# Designing a nanobody against a tetratricopeptide repeat protein

A surface that mixes oily side chains with carboxylates poses a chemical problem: a binder has to cover the first without stripping water from the second and leaving them unpartnered. The site on this target, a tetratricopeptide repeat protein from Lactobacillaceae, was such a surface, with phenylalanines set among aspartates and glutamates on helices and loops.

Target sequence: MGDLVSVRPTCEFYFDRGMQAFERFHYEKALTCLQRSKSLAKTKDDYIFVVCQLAICLESVGNYRGAVIALEEIPSVNYQTHPELQYFLATAYAFLGQMQESYQLAKAYLQSDDADFEAEATELLQELKQIKG

Starting nanobody: DVQLVESGGGLVQAGGSLRLSCAASGFTFSDYSMYWGRQAPGKGREWVSGIIARSSFTYYASSVKGRFTISRDNAKNTLYLQMNNLKPEDTALYYCATSKSFVIPTRGRPRYWGQGTQVTVSS

Residues were numbered sequentially along each chain, not by an antibody scheme. All structures and binding effects described here were computed, and none was measured.

At the start, the binder's CDR2 loop lay against the target helices bearing Phe15, Asp46 and Phe49, while CDR3 reached across to the target loop from Asp113 to Phe117. Each step mutated the best design so far, called the reference, and mutations were carried forward only if the variant outranked it.

## The CDR2 contact patch and the first half of CDR3

Step 1 combined Phe57Arg in CDR2 with Lys100Arg in CDR3, and predicted binding weakened greatly relative to the reference. Binder Phe57 had rested among target Cys11, Glu12, Phe15, Asp46, Phe49 and Val50, while binder Lys100 had formed a salt bridge with target Asp113. The variant could not be placed reliably. Because position 100 kept its charge, burying an arginine in a largely nonpolar patch seemed the likelier fault, although neither mutation was tested alone.

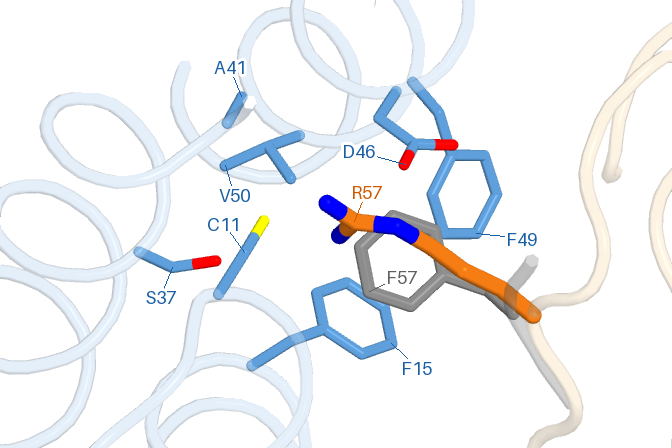
Phe57Arg is laid onto the earlier pose near target Cys11, Phe15, Asp46 and Phe49, with the old side chain gray, the new one orange and target residues blue. Here and below, any dashes link polar atoms that lie close in one sampled model; the text counts only contacts that most of the models share.

In step 2, Arg54Val in CDR2, with Ser99Thr and Phe102Arg in CDR3, was expected to lower affinity. Binder Arg54 had only grazed the target, and binder Ser99 had hydrogen-bonded to target Asp116. Binder Phe102 had lain against target Ile48, Phe49 and His82, its backbone bonded to target Glu84. No dependable pose emerged. Trading that ring for a charge was a plausible cause, though not an isolated one.

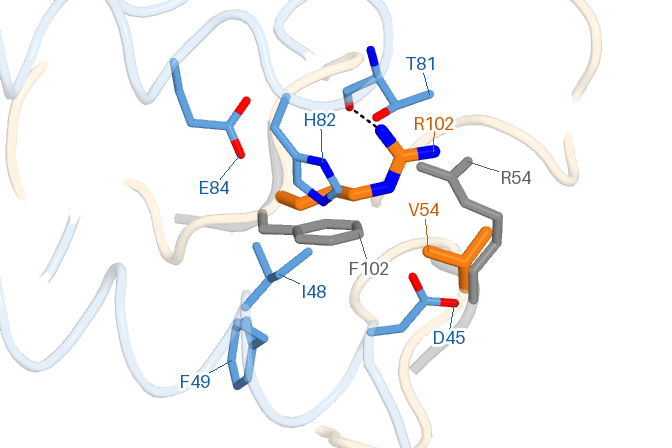
Phe102Arg and Arg54Val are shown with target Asp45, Ile48, Phe49, Thr81, His82 and Glu84.

Step 3 made Ser101Asp alone in CDR3, and computed affinity diminished versus the reference. The serine had sat against target Glu84 and Asp116, hydrogen-bonding to the latter. The variant's position was uncertain, but the chemistry suggested repulsion, since a hydroxyl able to donate a hydrogen bond had become another carboxylate.

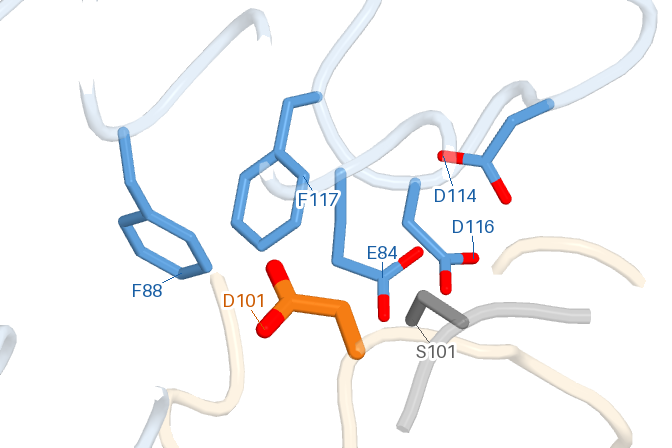
Ser101Asp is laid onto the earlier pose beside target Glu84, Asp114 and Asp116.

In step 4, Phe57Met, together with Arg109Asn and Pro110Gly in CDR3, made the modelled interaction stronger. Methionine, flexible and still nonpolar, kept the ring's contacts except that with target Val50. Binder position 109 lost its backbone hydrogen bond to target Asp116, position 110 stayed marginal, and the backbone of binder Phe102 gained a bond to target Gln53. No single mutation could be credited, and all three entered the new reference.

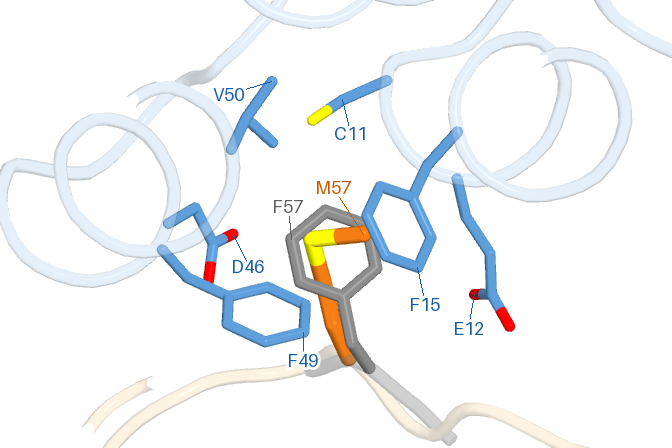
Phe57Met is shown among target Cys11, Glu12, Phe15, Asp46, Phe49 and Val50.

Step 5 tried Ser101Asp on this background, and predicted binding weakened sharply. Again no reliable pose was found, consistent with a negative charge being unwelcome beside target Glu84 and Asp116.

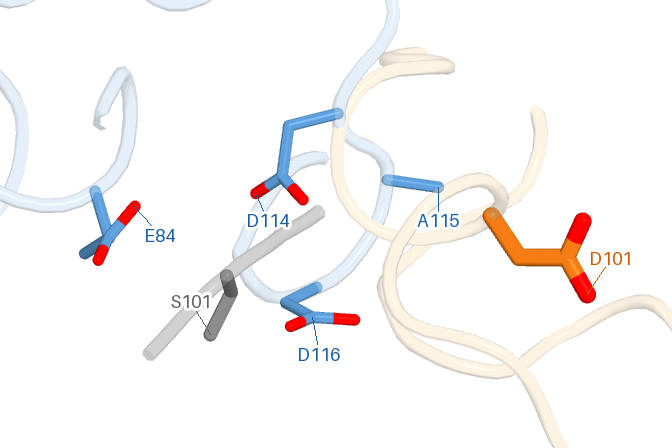
Ser101Asp is overlaid on the earlier pose with target Glu84, Asp114, Ala115 and Asp116.

## The nonpolar middle of the site

In step 6, Tyr59Trp in CDR2, with Val103Ala and Arg111Lys in CDR3, was expected to leave affinity about intact. The tryptophan lay against target Phe15 and Met19, whereas the tyrosine had made only glancing contact. The alanine kept target Phe88 but lost Ile56, Glu84 and Phe117, and the lysine let go of target Ala115. Binder Ser56 also lost its hydrogen bonds to target Asp46. Gains and losses may have cancelled, and the reference stayed.

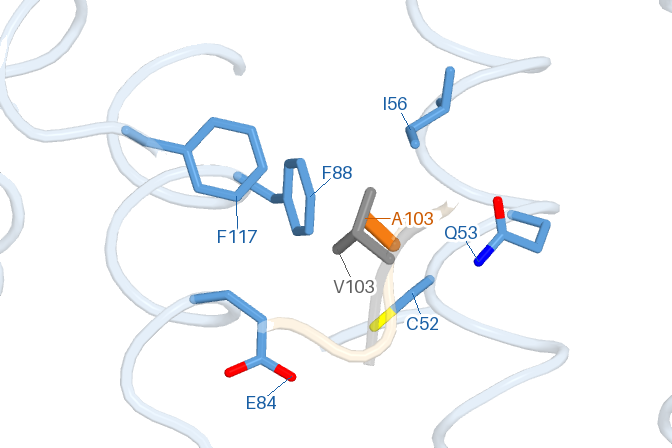
Val103Ala is shown with target Ile56, Glu84, Phe88 and Phe117.

Step 7 brought Met57Phe, Val103Ile and Gly110Phe, and computed affinity was roughly retained. The restored ring at 57 regained target Val50, the isoleucine still met target Ile56, Phe88 and Phe117, and binder Phe110 found no steady partner. This suggested that positions 57 and 103 tolerated nonpolar side chains of similar size. None of these mutations was kept.

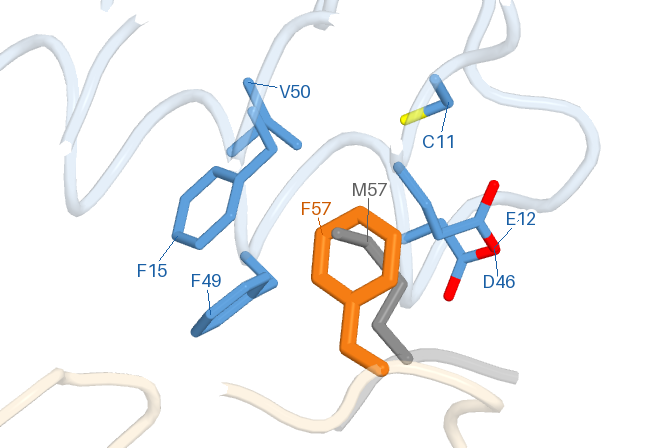
Met57Phe is shown among target Cys11, Phe15, Asp46, Phe49 and Val50.

Relative to the reference, the CDR3 mutations of step 8, Ile104Tyr, Asn109Gly and Arg111Tyr, made the modelled interaction much weaker. Binder Ile104 had fitted against target Phe15, Phe49 and Gln53, binder Arg111 had touched target Ala115, and binder Asn109 had contributed little contact. The variant had no trustworthy pose. Tyrosine may have been too bulky at 104, but removing a positive charge near the acidic loop could also have mattered.

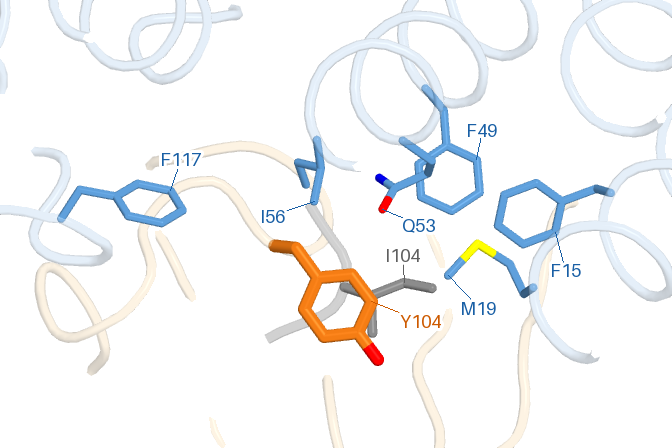
Ile104Tyr is laid onto the earlier pose near target Phe15, Met19, Phe49 and Gln53.

Step 9 made Ile52Gly alone in CDR2, and predicted binding improved. The isoleucine had leaned on target Phe49, whereas glycine made no steady contact. Elsewhere, binder Ser101 gained hydrogen bonds to target Asp114, binder Ser62 lost its bond to target Glu23, and binder Phe102 left target Asp45 and Ile48. Removing the side chain may have let the loops settle differently, but the contacts did not clearly explain the gain. Gly52 was carried forward.

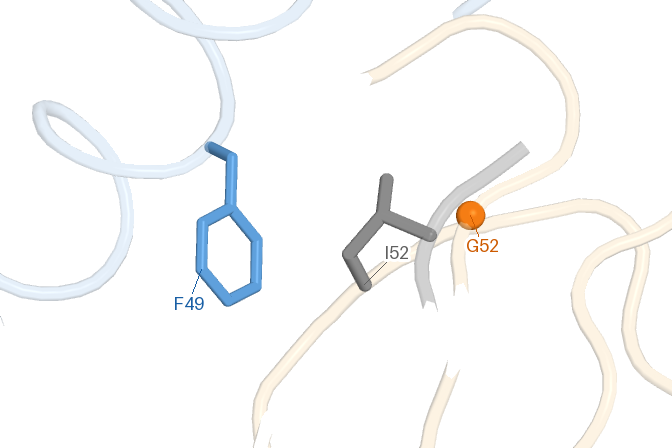
Ile52Gly is shown beside target Phe49.

## The acidic loop and its neighbours

In step 10, Ser101Asp, Thr106Phe and Arg111Asn, all in CDR3, were expected to lower affinity greatly. In the reference, binder Ser101 hydrogen-bonded to target Glu84 and Asp114, binder Thr106 brushed target Phe117, and binder Arg111 formed a salt bridge with target Glu118. The variant could not be positioned with confidence. Adding an acid while removing a base probably suited this negative surface poorly, and the new ring's share was unknown.

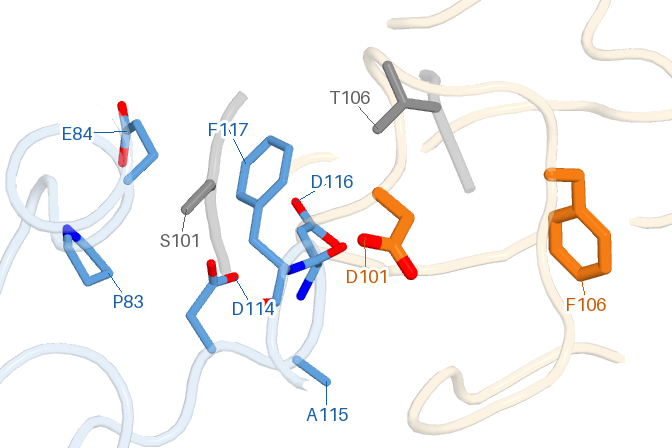
Ser101Asp and Thr106Phe are laid onto the earlier pose near target Glu84, Asp114, Asp116 and Phe117.

Step 11 joined Tyr32Lys in CDR1 to Gly108Ser and Gly110Leu in CDR3, and computed affinity diminished. Where the tyrosine had scarcely reached target Asp113, the lysine formed salt bridges with target Asp114 and Asp116. The other new side chains found no lasting contact. However, the pose shifted, breaking hydrogen bonds from binder Ser99 to target Asp116 and from the binder's Ser101 backbone to target Asp114. The new charge pairs apparently did not repay what the combined changes cost.

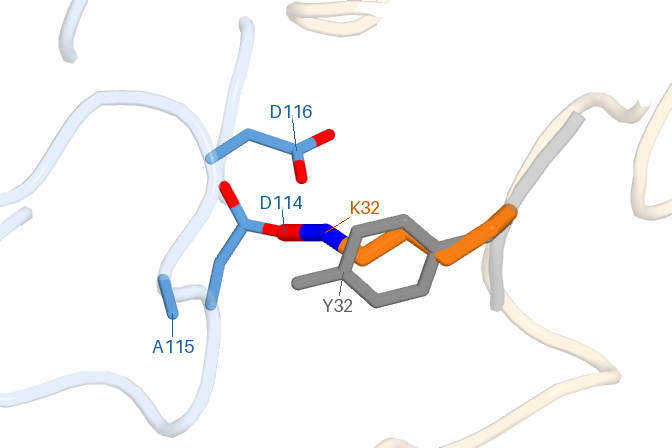
Tyr32Lys is shown with target Asp114, Ala115 and Asp116, the old binder laid onto the new pose.

In step 12, Val103Phe and Thr106Phe made the modelled interaction weaker. Binder Phe103 kept target Phe88 and Phe117, lost Glu84, and added Phe49, Cys52 and Gln53. Binder Phe106 reached target Met19 and Phe22. Yet the pose moved, and binder Ser101 exchanged its bonds to target Asp114 for a backbone bond to Asp116. The larger rings may have gained their contacts by displacing a better arrangement.

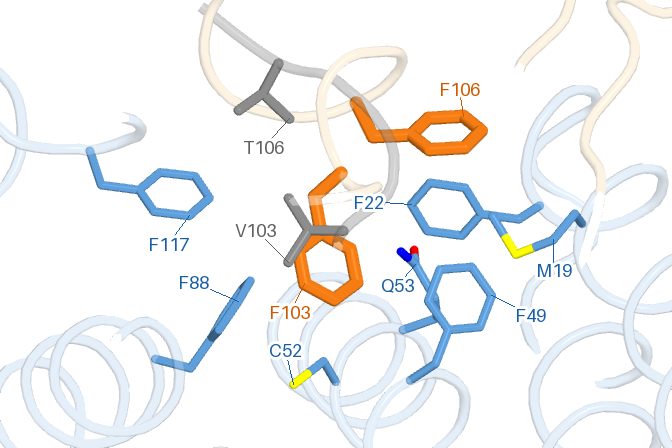
Val103Phe and Thr106Phe are shown with target Met19, Phe22, Phe49, Phe88 and Phe117.

Step 13 applied Ser101Asp alone to the current reference, and predicted binding weakened. In a shifted pose, the aspartate abandoned the serine's partners, target Glu84 and Asp114, to touch target Phe49 and hydrogen-bond to target His82. Binder Ser56 also lost a bond to target Asp46. This retreat from the acids supported the repulsion inferred earlier.

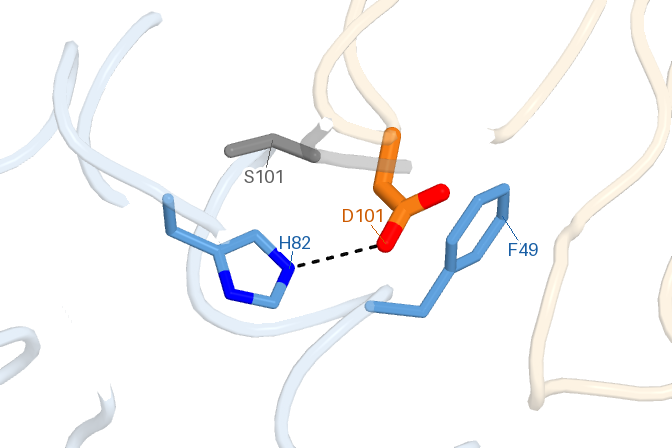
Ser101Asp is shown with target Phe49 and His82, the old binder laid onto the new pose.

## The body of CDR3 and the edges of the site

In step 14, Gly108Pro and Asn109Arg were expected to raise affinity greatly. The asparagine had rested on target Asp116, whereas the arginine formed a salt bridge with target Glu120. Across the interface, binder Tyr59 settled against target Phe15 and Met19 and hydrogen-bonded to target Glu23. Proline, like the glycine before it, made no steady contact. Since the starting design had carried Arg109 without this bridge, a stiffer backbone may have helped aim it, although the mutations were not separated. Both joined the reference.

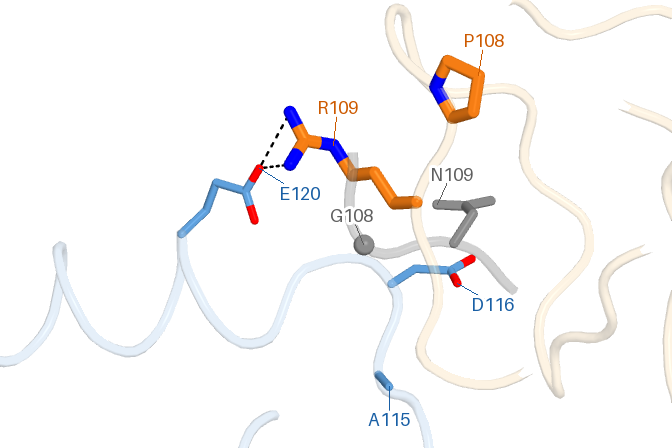
Asn109Arg and Gly108Pro are shown with target Ala115, Asp116 and Glu120.

Step 15 paired Val103Thr with Pro105Gly, and computed affinity fell versus the reference. Threonine kept target Phe88 and Phe117 but lost Cys52 and Glu84, while glycine gave up the proline's contact with target Phe117. A hydroxyl in a mostly nonpolar spot, a looser loop, or both could have been responsible.

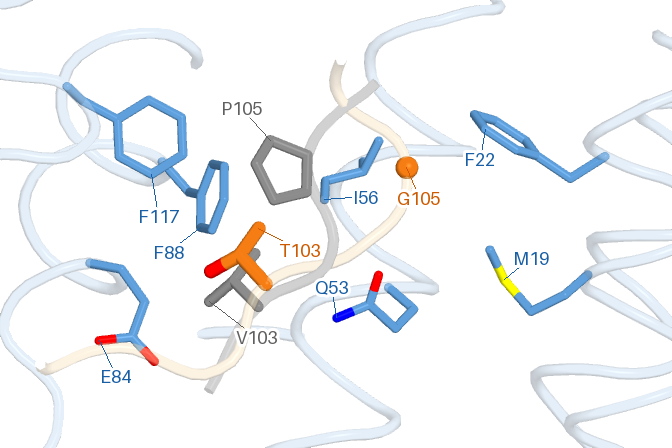
Val103Thr and Pro105Gly are shown with target Ile56, Glu84, Phe88 and Phe117.

Relative to the reference, Tyr59Phe and Lys100Asn in step 16 made the modelled interaction much weaker. Lacking the hydroxyl, binder Phe59 lost the hydrogen bond to target Glu23, and it traded target Met19 for Phe49 while keeping Phe15. Binder position 100 lost its charge and moved from target Asp113 to Asp114. Either mutation could have done the damage, and a new salt bridge from binder Arg107 to target Glu120 did not compensate.

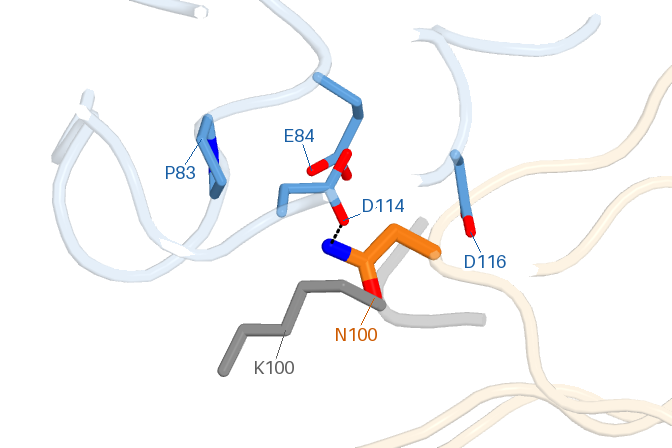
Lys100Asn is shown with target Pro83, Glu84, Asp114 and Asp116, the old binder laid onto the new pose.

## The interface as a whole

The best design came from step 14. It had a confidently modelled interface and was predicted to bind far better than the start. It carried Ile52Gly, Phe57Met, Gly108Pro and Pro110Gly, position 109 having returned to arginine.

Final nanobody: DVQLVESGGGLVQAGGSLRLSCAASGFTFSDYSMYWGRQAPGKGREWVSGIGARSSMTYYASSVKGRFTISRDNAKNTLYLQMNNLKPEDTALYYCATSKSFVIPTRPRGRYWGQGTQVTVSS

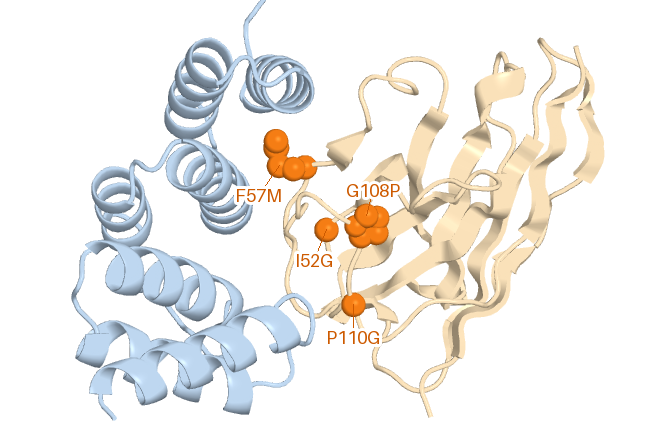
The whole final complex is shown with the target pale blue, the binder pale orange and side chains differing from the start as orange spheres.

The predictions favored nonpolar side chains at the centre of the binder's footprint: methionine or phenylalanine at 57, Phe102 and Ile104 against target Phe49, and valine or isoleucine at 103 with Pro105 against target Phe117. Around these they favored hydroxyls facing acids, with binder Ser55 and Ser56 on target Asp46, binder Tyr59 and Ser62 on target Glu23, and binder Ser99 and Ser101 on target Asp114 and Asp116. At the edges, binder Lys65, Arg109 and Arg111 paired with target Asp16, Glu120 and Glu118, respectively, and binder Lys100 lay by target Asp113. The favored loops also held Gly52 and Pro108, presumably for their effect on shape.

The clearest thing to avoid was aspartate at 101, which fared worse in every background tried. Less certainly, because the mutations came in groups, the predictions disfavored arginine at 57 or 102, aromatic rings at 103, 104 or 106, and loss of the hydroxyl at 59 or the charge at 100. Overall, they favored snug nonpolar contacts that left the binder's hydroxyls and positive charges within reach of the target's carboxylates.